# Nanobody substitutions against a bacterial DUF465 protein

The target was a small bacterial protein containing a DUF465 domain; the sequence used may be just one domain of it. The binding site lay mostly on helices, where charged and polar side chains sat beside nonpolar patches.

Target sequence: MMRPEYDRLLTPGFRASVDQHTDPELLEEELHTLRQSLRSSQSGFDRQVLVTKMQYIHDRLAQLAADAGEEEA

Starting nanobody (VHH): QVQLVETGGGSVQAGDSLTLSCAASERISDRYVLGWYRQVPGKEREPVAALYLDIDNTNYADSVEGRFTISRDNAKNTMYLRMSSLKPEDTAVYYCAAIRYSRGRGSLAYWGQGTQVTVSS

Predicted starting complex, target first:
Amino acid sequence: MMRPEYDRLLTPGFRASVDQHTDPELLEEELHTLRQSLRSSQSGFDRQVLVTKMQYIHDRLAQLAADAGEEEA
Amino acid sequence: QVQLVETGGGSVQAGDSLTLSCAASERISDRYVLGWYRQVPGKEREPVAALYLDIDNTNYADSVEGRFTISRDNAKNTMYLRMSSLKPEDTAVYYCAAIRYSRGRGSLAYWGQGTQVTVSS
Repeated sequence: MMRPEYDRLLTPGFRASVDQHTDPELLEEELHTLRQSLRSSQSGFDRQVLVTKMQYIHDRLAQLAADAGEEEA
Repeated sequence: QVQLVETGGGSVQAGDSLTLSCAASERISDRYVLGWYRQVPGKEREPVAALYLDIDNTNYADSVEGRFTISRDNAKNTMYLRMSSLKPEDTAVYYCAAIRYSRGRGSLAYWGQGTQVTVSS
């Protein structure tokens, strides 16, 4: 659903940076930074980019949680 | 400890609408992703809808896109799943969840007890 927006609004460098993260704490720190930027943003386009970045990070965190659950036993 | 309670399940006919509710015992921080999941006996629990509280945005499984809507009422600590154009394939136990990432443990999740939705043709 949001995947065409990932290609349109996120650079390949940003996507690669997130895709390579395996430490969920670092991703949570980036989310914190993005939340602050979102609260101060005034542009509709800038806000859309920030929201899309955050959603991409949420997707990665969900993937890492699923992978960790497979290793729990 | 947050408790989640689903209500609103039941038996309906194909094409009908149904709204599920998930009441939380206390306010849930925007660090959590709220969601609905469903499970058919013998299959794995699958995600249906997500609400990203920090960005107030949503995502849906392809099979329900355009038919289901997740929403939240902050004043009531309650989220909803409005299901329309229901199909027999939507028959499942529906669970609400609040999930966040926790340092050193991966995900931290609260789950409801589940509510049955049965859609007859």

All structures and binding effects here were computed and would need experiments to confirm them. Numbering is sequential along each chain rather than by an antibody scheme. Every substitution was in the binder, and each candidate was built from and compared with the current lead, initially the starting nanobody.

## Y52D and S107R

Y52D in CDR2 with S107R in CDR3 made binding far less likely, by the model. Binder Y52 had rested against target Q55 and H58 and hydrogen-bonded to target D59, while binder S107 had no stable contact. The candidate could not be placed reliably. Aspartate may have been too short and been repelled by D59, though the arginine could also have contributed.

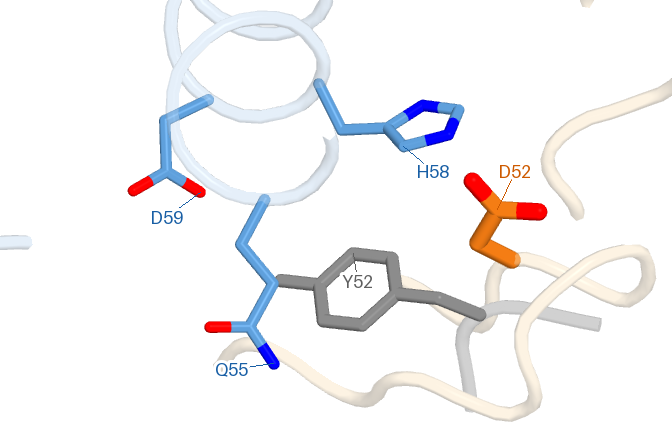
Y52D beside target Q55, H58 and D59, with the old side chain gray, the new one orange and target residues blue. These views use one predicted model apiece and draw its polar contacts as dashes; the discussion ignores those that don't recur across predictions.

## D54N and I55F

The CDR2 pair D54N and I55F was much less likely to bind in the model. Binder D54 had formed a salt bridge with target R35 and a hydrogen bond to H58, while binder I55 lay against target V51, M54 and Q55. No dependable pose emerged. Lost charge, added bulk or both could have been responsible.

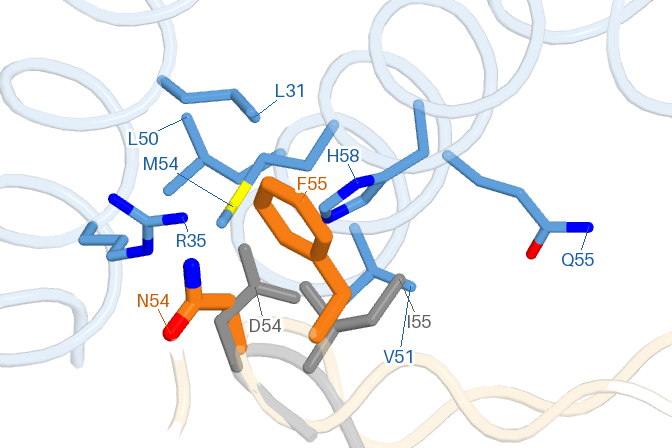
D54N and I55F, laid onto the earlier design's pose, near target R35, V51, M54, Q55 and H58.

## Y101N and R103E

Combining Y101N and R103E in CDR3 lowered the modelled likelihood of binding. Binder Y101 had covered target P24, E28, L61 and A65, and binder R103 had paired with target E25. The new pose was uncertain, plausibly because asparagine offered little nonpolar surface and glutamate turned attraction into repulsion.

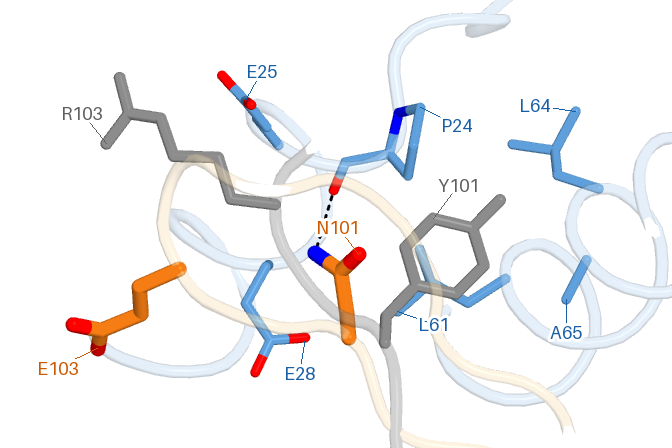
Y101N and R103E near target P24, E25, E28, L61 and A65.

## Y101E

On its own, Y101E in CDR3 left the nanobody less likely to bind, by the model. Its position on the target became unclear. The substitution removed a ring from a largely nonpolar patch and brought a negative charge toward target E28, either of which could explain the loss.

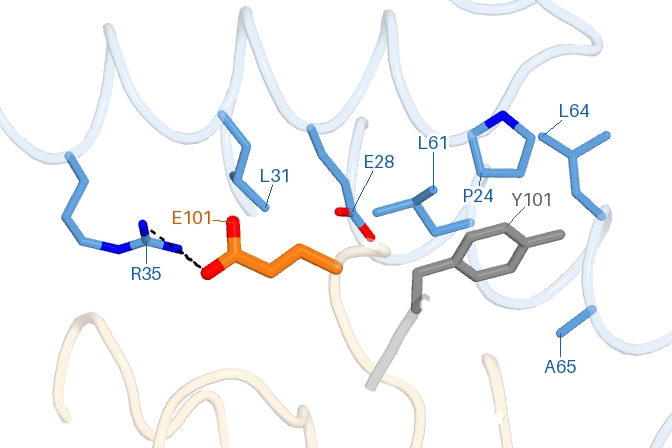
Y101E near target P24, E28, L61 and A65.

## R31Y and Y101M

With R31Y in CDR1 and Y101M in CDR3, binding was predicted to be less likely. Removing binder R31 should have eased its repulsion with target R35, yet no trustworthy pose resulted. Flexible methionine may have been a poor stand-in for the flat tyrosine ring, although the effects were not separated.

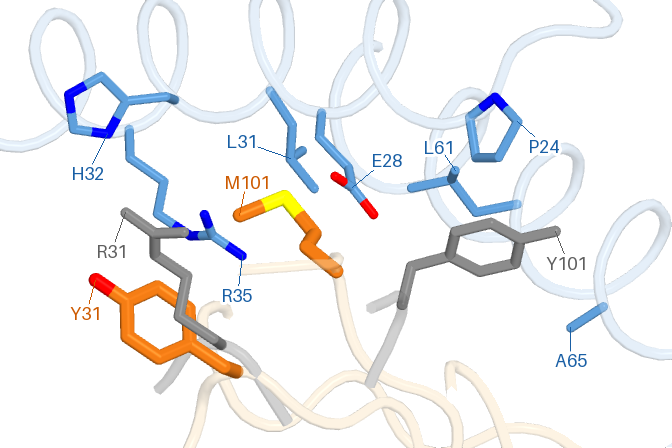
R31Y and Y101M near target P24, E28, R35, L61 and A65.

## N59T

N59T in CDR2 was more likely to bind, by the model, and became the current lead. The asparagine had grazed target M1 and Q55, and the threonine grazed target R3 and Q55. Such faint contacts did not explain the gain.

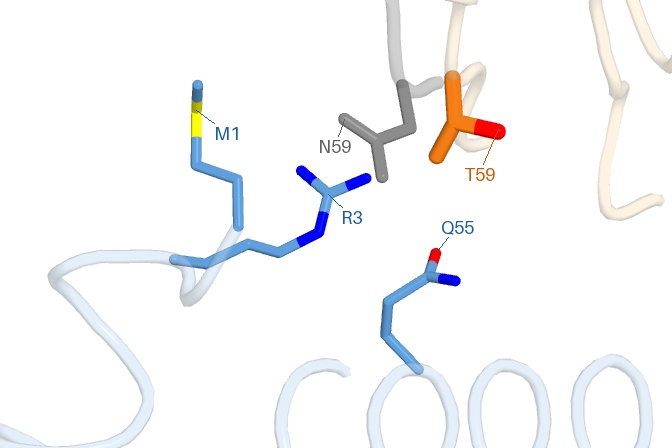
N59T beside target M1, R3 and Q55.

## D54S and G104D

The model made D54S in CDR2 with G104D in CDR3 far less likely to bind, so the current lead stayed. Serine could not reproduce the salt bridge from binder D54 to target R35, and the pose was unresolved. Binder G104 had made no lasting contact, but replacing glycine might also have restricted the loop.

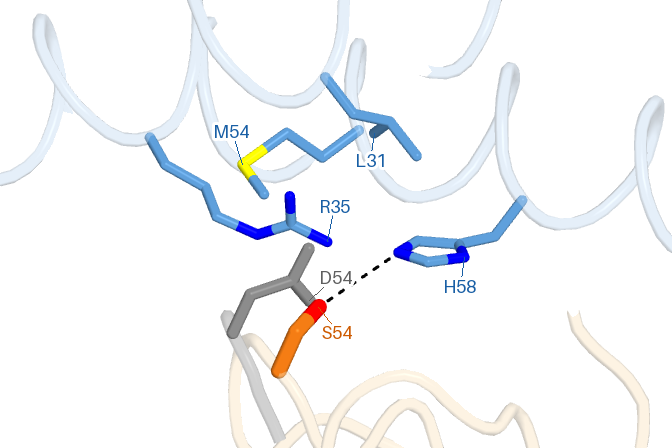
D54S near target R35, M54 and H58.

## D30Q and S102R

Binding became less likely in the model after D30Q in CDR1 and S102R in CDR3. Binder D30 had formed a salt bridge with target R39, whereas glutamine only brushed target R35. Binder S102 had skimmed target E25, and arginine found no steady partner. The pair apparently gave up a charge attraction without replacing it.

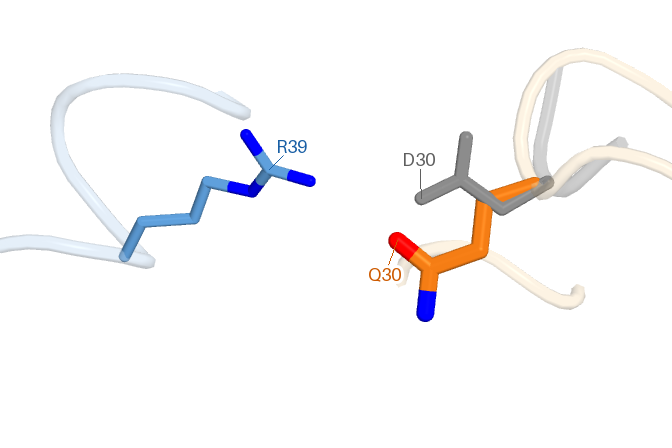
D30Q near target R39.

## S102A

S102A in CDR3 left the modelled chance of binding about the same and was not kept. The faint contact with target E25 disappeared, while binder Y101 regained contact with target E28. The serine hydroxyl seemed dispensable.

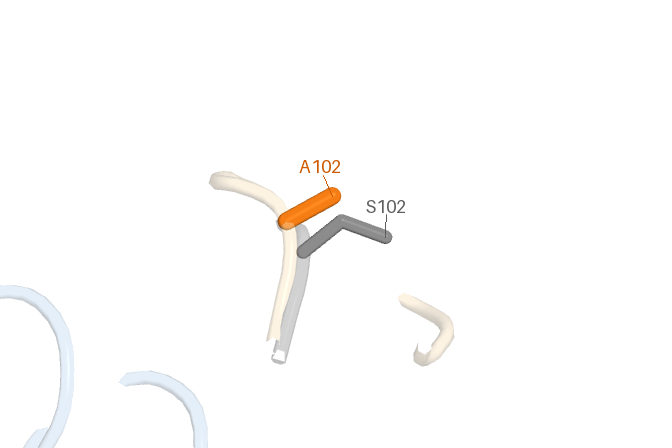
S102A, with no target residue close enough to draw.

## Y52G and G106D

A candidate carrying Y52G in CDR2 and G106D in CDR3 was far less likely to bind, by the model, and had no convincing pose. Glycine left nothing to replace the ring of binder Y52 against target Q55 and H58. Binder G106 had no regular contact, though aspartate there could have disturbed the loop.

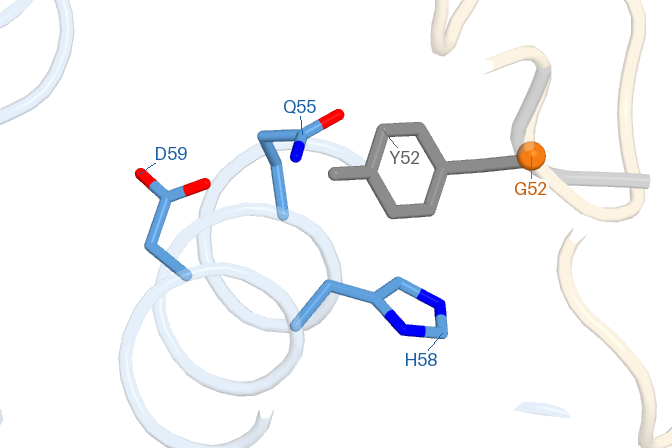
Y52G, laid onto the earlier design's pose, near target Q55, H58 and D59.

## R31I and D54T

R31I in CDR1 together with D54T in CDR2 sharply reduced the predicted likelihood of binding. Isoleucine removed a positive charge near target R35, but threonine removed the negative charge that had paired with it. The complex could not be modelled reliably, suggesting that any relief was outweighed.

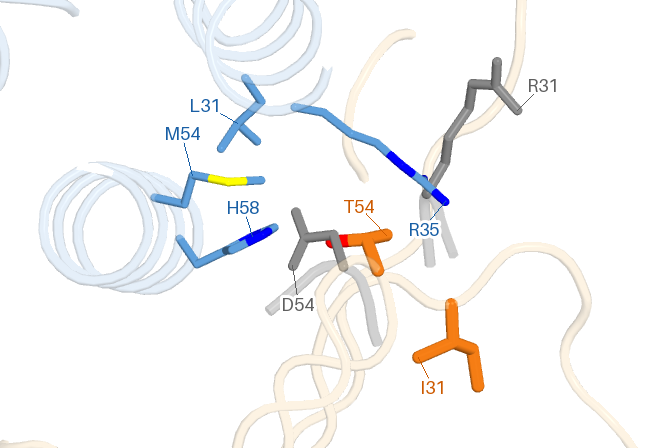
R31I and D54T near target R35, M54 and H58.

## Y52H and I55V

By the model, the CDR2 substitutions Y52H and I55V made binding much less likely, and no clear pose remained. Both shortened side chains that had rested on the target, binder Y52 against Q55 and H58, and binder I55 against V51, M54 and Q55. Together they may have loosened the fit along this helix.

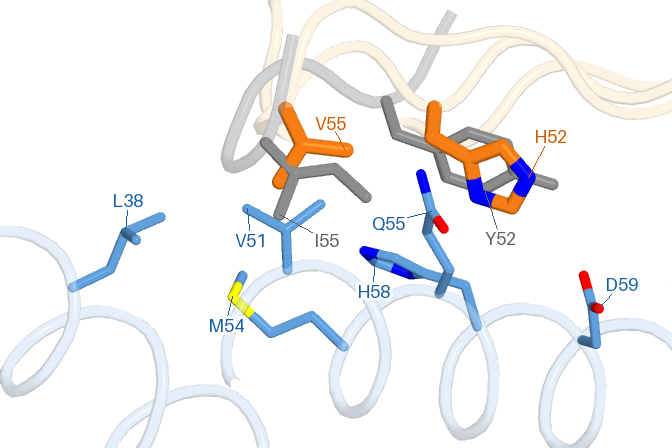
Y52H and I55V near target V51, M54, Q55, H58 and D59.

## I99V

The modelled likelihood of binding was essentially unchanged by I99V in CDR3, which was not carried forward. Neither side chain touched the target consistently, so the missing methyl group probably mattered little in this pose. Binder Y101 again picked up contact with target E28.

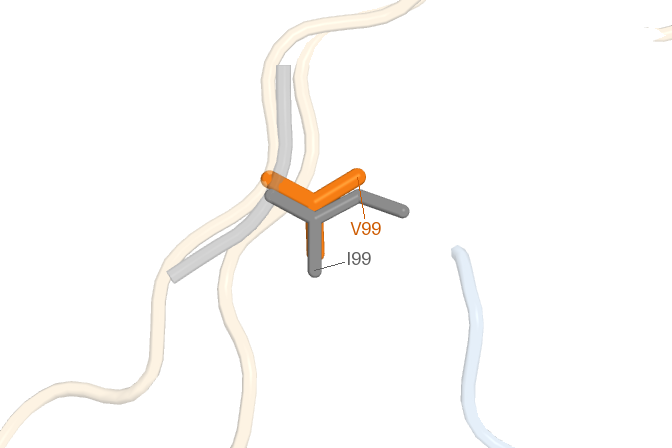
I99V, with no target residue near enough to show.

## Y52H and R103W

Y52H in CDR2 with R103W in CDR3 was less likely to bind, by the model. Histidine stayed against target H58 but lost the tyrosine's contact with target Q55. Tryptophan still lay against target E25, but could not form the salt bridge that binder R103 made with target E29 in the current lead. Either loss could have mattered.

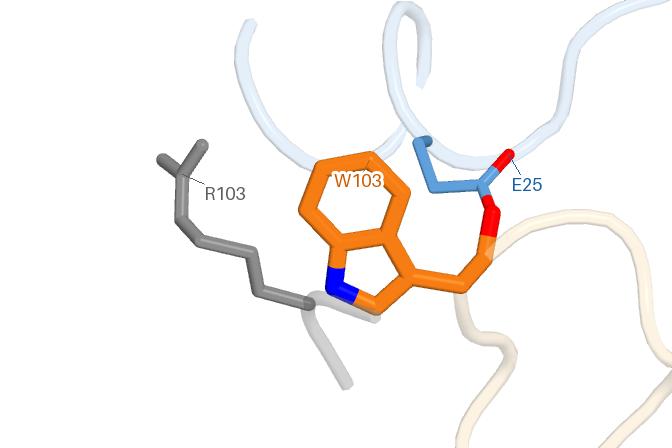
R103W beside target E25, with the old binder laid onto the new pose.

## D54N

D54N alone, in CDR2, made the nanobody far less likely to bind in the model. Binder D54 had touched target R35 and M54, with a salt bridge to R35 and a hydrogen bond to H58. Asparagine has nearly the same shape but no charge, and it yielded no reliable pose. This pointed to the carboxylate itself, and could account for the earlier paired losses involving this position.

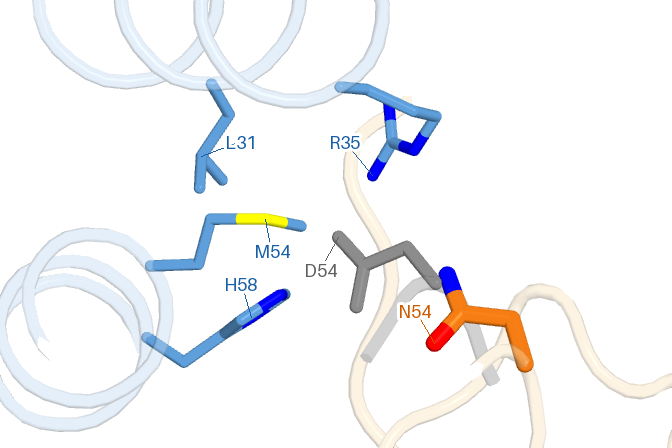
D54N near target R35, M54 and H58.

## T59S

After T59S in CDR2, binding was predicted to be far less likely. Serine grazed target R3 and Q55 just as threonine had. Binder Y52 even gained a hydrogen bond to target D59, and binder Y101 a contact with target E28. The contacts left this large drop unexplained.

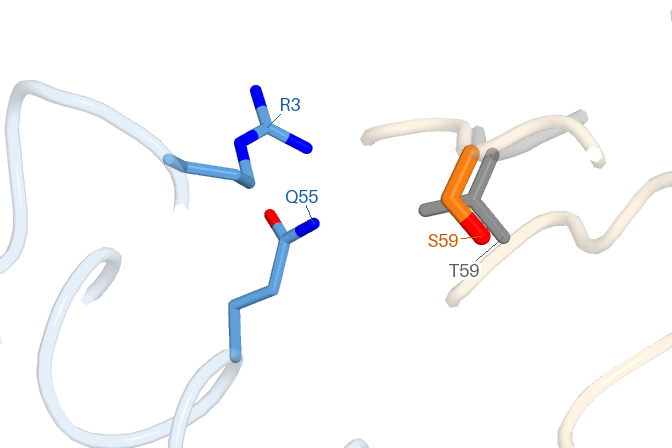
T59S beside target R3 and Q55.

## S102A and S107L

The CDR3 pair S102A and S107L was more likely to bind, by the model, and became the current lead. Alanine gave up the light touch on target E25. Where binder S107 had made no stable contact, leucine settled against target P24, L64 and A65. Since S102A alone had changed little, covering this nonpolar patch probably drove the gain.

The pose also shifted. Binder V33 met target H58, and binder Y52 hydrogen-bonded to target D59. Binder D30 lost its salt bridge to target R39, which now lay near the like charge of binder R31, and binder D54 no longer nestled against target R35 and M54.

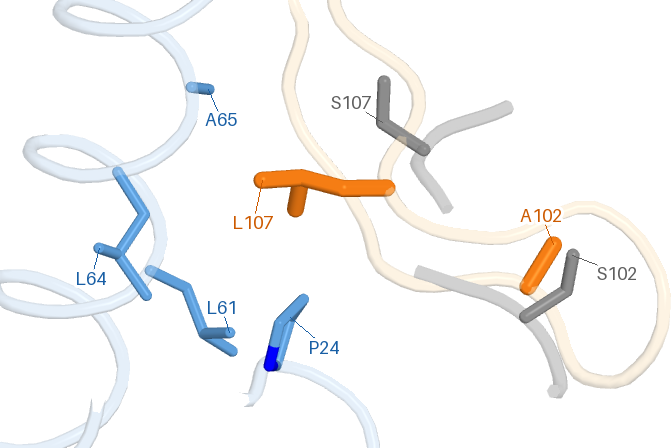
S102A and S107L, with target P24, L61, L64 and A65.

## V33T and T59N

V33T in CDR1 with T59N in CDR2 raised the modelled likelihood of binding, and this candidate took over as the current lead. Binder V33 had simply rested on target H58, whereas the similarly shaped threonine hydrogen-bonded to it. Binder T59 had lain against target R3 and Q55; the restored asparagine lay against target M1 and R3 and hydrogen-bonded to R3.

Binder R31 lost contact with target R35, and the backbone of binder Y60 lost its hydrogen bond to target R3. Neither substitution could be credited alone, although the shifted pose may have suited asparagine better than the original had.

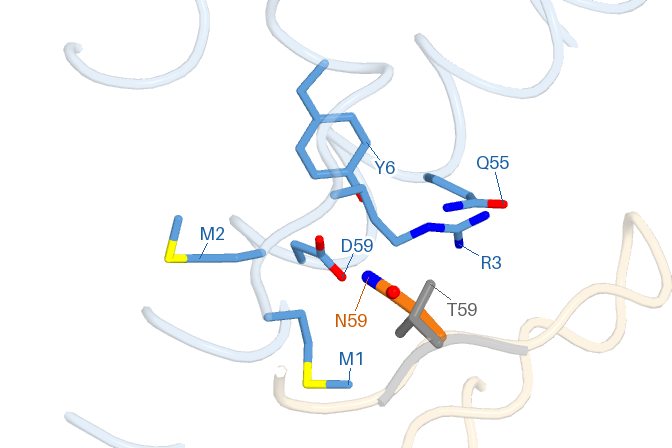
T59N near target M1, R3, Y6, Q55 and D59.

## Y52V

With Y52V in CDR2, the nanobody was less likely to bind, by the model. Tyrosine had spanned target Q55, H58 and D59 and hydrogen-bonded to D59, but valine reached only H58. Binder N59 gained a hydrogen bond to target D59, while binder T33 lost its bond to target H58 and binder I55 left target V51. The ring appeared to support its neighbours' contacts as well as its own.

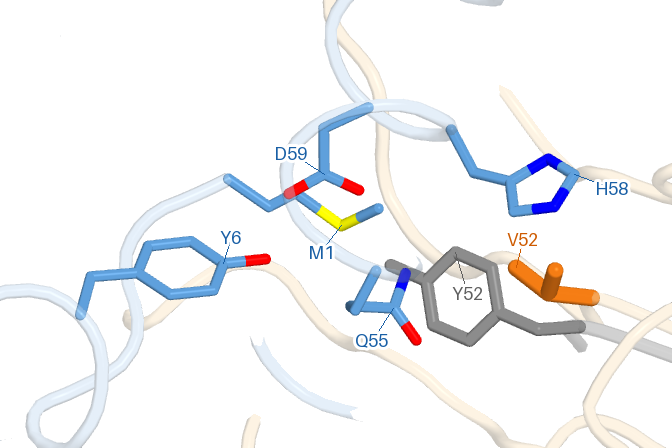
Y52V near target Q55, H58 and D59.

## The resulting design

The best design was the lead formed by V33T and T59N. It differed from the start by V33T, S102A and S107L, with position 59 back at asparagine. By the model it was far more likely to bind than the starting nanobody, and its interface was predicted with confidence.

Final sequence: QVQLVETGGGSVQAGDSLTLSCAASERISDRYTLGWYRQVPGKEREPVAALYLDIDNTNYADSVEGRFTISRDNAKNTMYLRMSSLKPEDTAVYYCAAIRYARGRGLLAYWGQGTQVTVSS

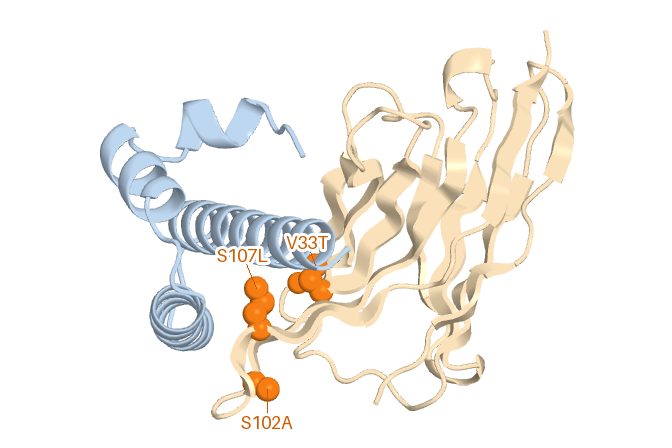
The final complex, with the target pale blue, the binder pale orange and side chains that differ from the start as orange spheres.

## What this target wants from a binder

The predictions favored a polar network around target H58, supplied by binder T33, Y52 and D54. Position 54 called for a negative charge facing target R35, and position 52 for tyrosine's ring and a hydroxyl reaching target D59. Nearby, binder I55 covered target V51 and M54, and binder N57 hydrogen-bonded to target Q55. Binder N59 and the backbone of binder T58 held target R3, although the preference at position 59 seemed to depend on context.

In CDR3, the predictions favored an aromatic ring at 101, against target P24, E25 and E28, and a nonpolar side chain at 107, where leucine covered target P24, L61, L64 and A65. Binder I99 reached target A62 and A65 in the final pose, so its earlier tolerance of valine might not persist. Framework residues P47 and W111 added contacts with target M1 and A66, respectively.

The modelled results argued against neutralizing binder D54, shrinking Y52, placing an acid at 101 or using serine at 59. Substitutions at binder D30, I55 and R103 also fared poorly, but only in pairs, so their individual importance remained uncertain.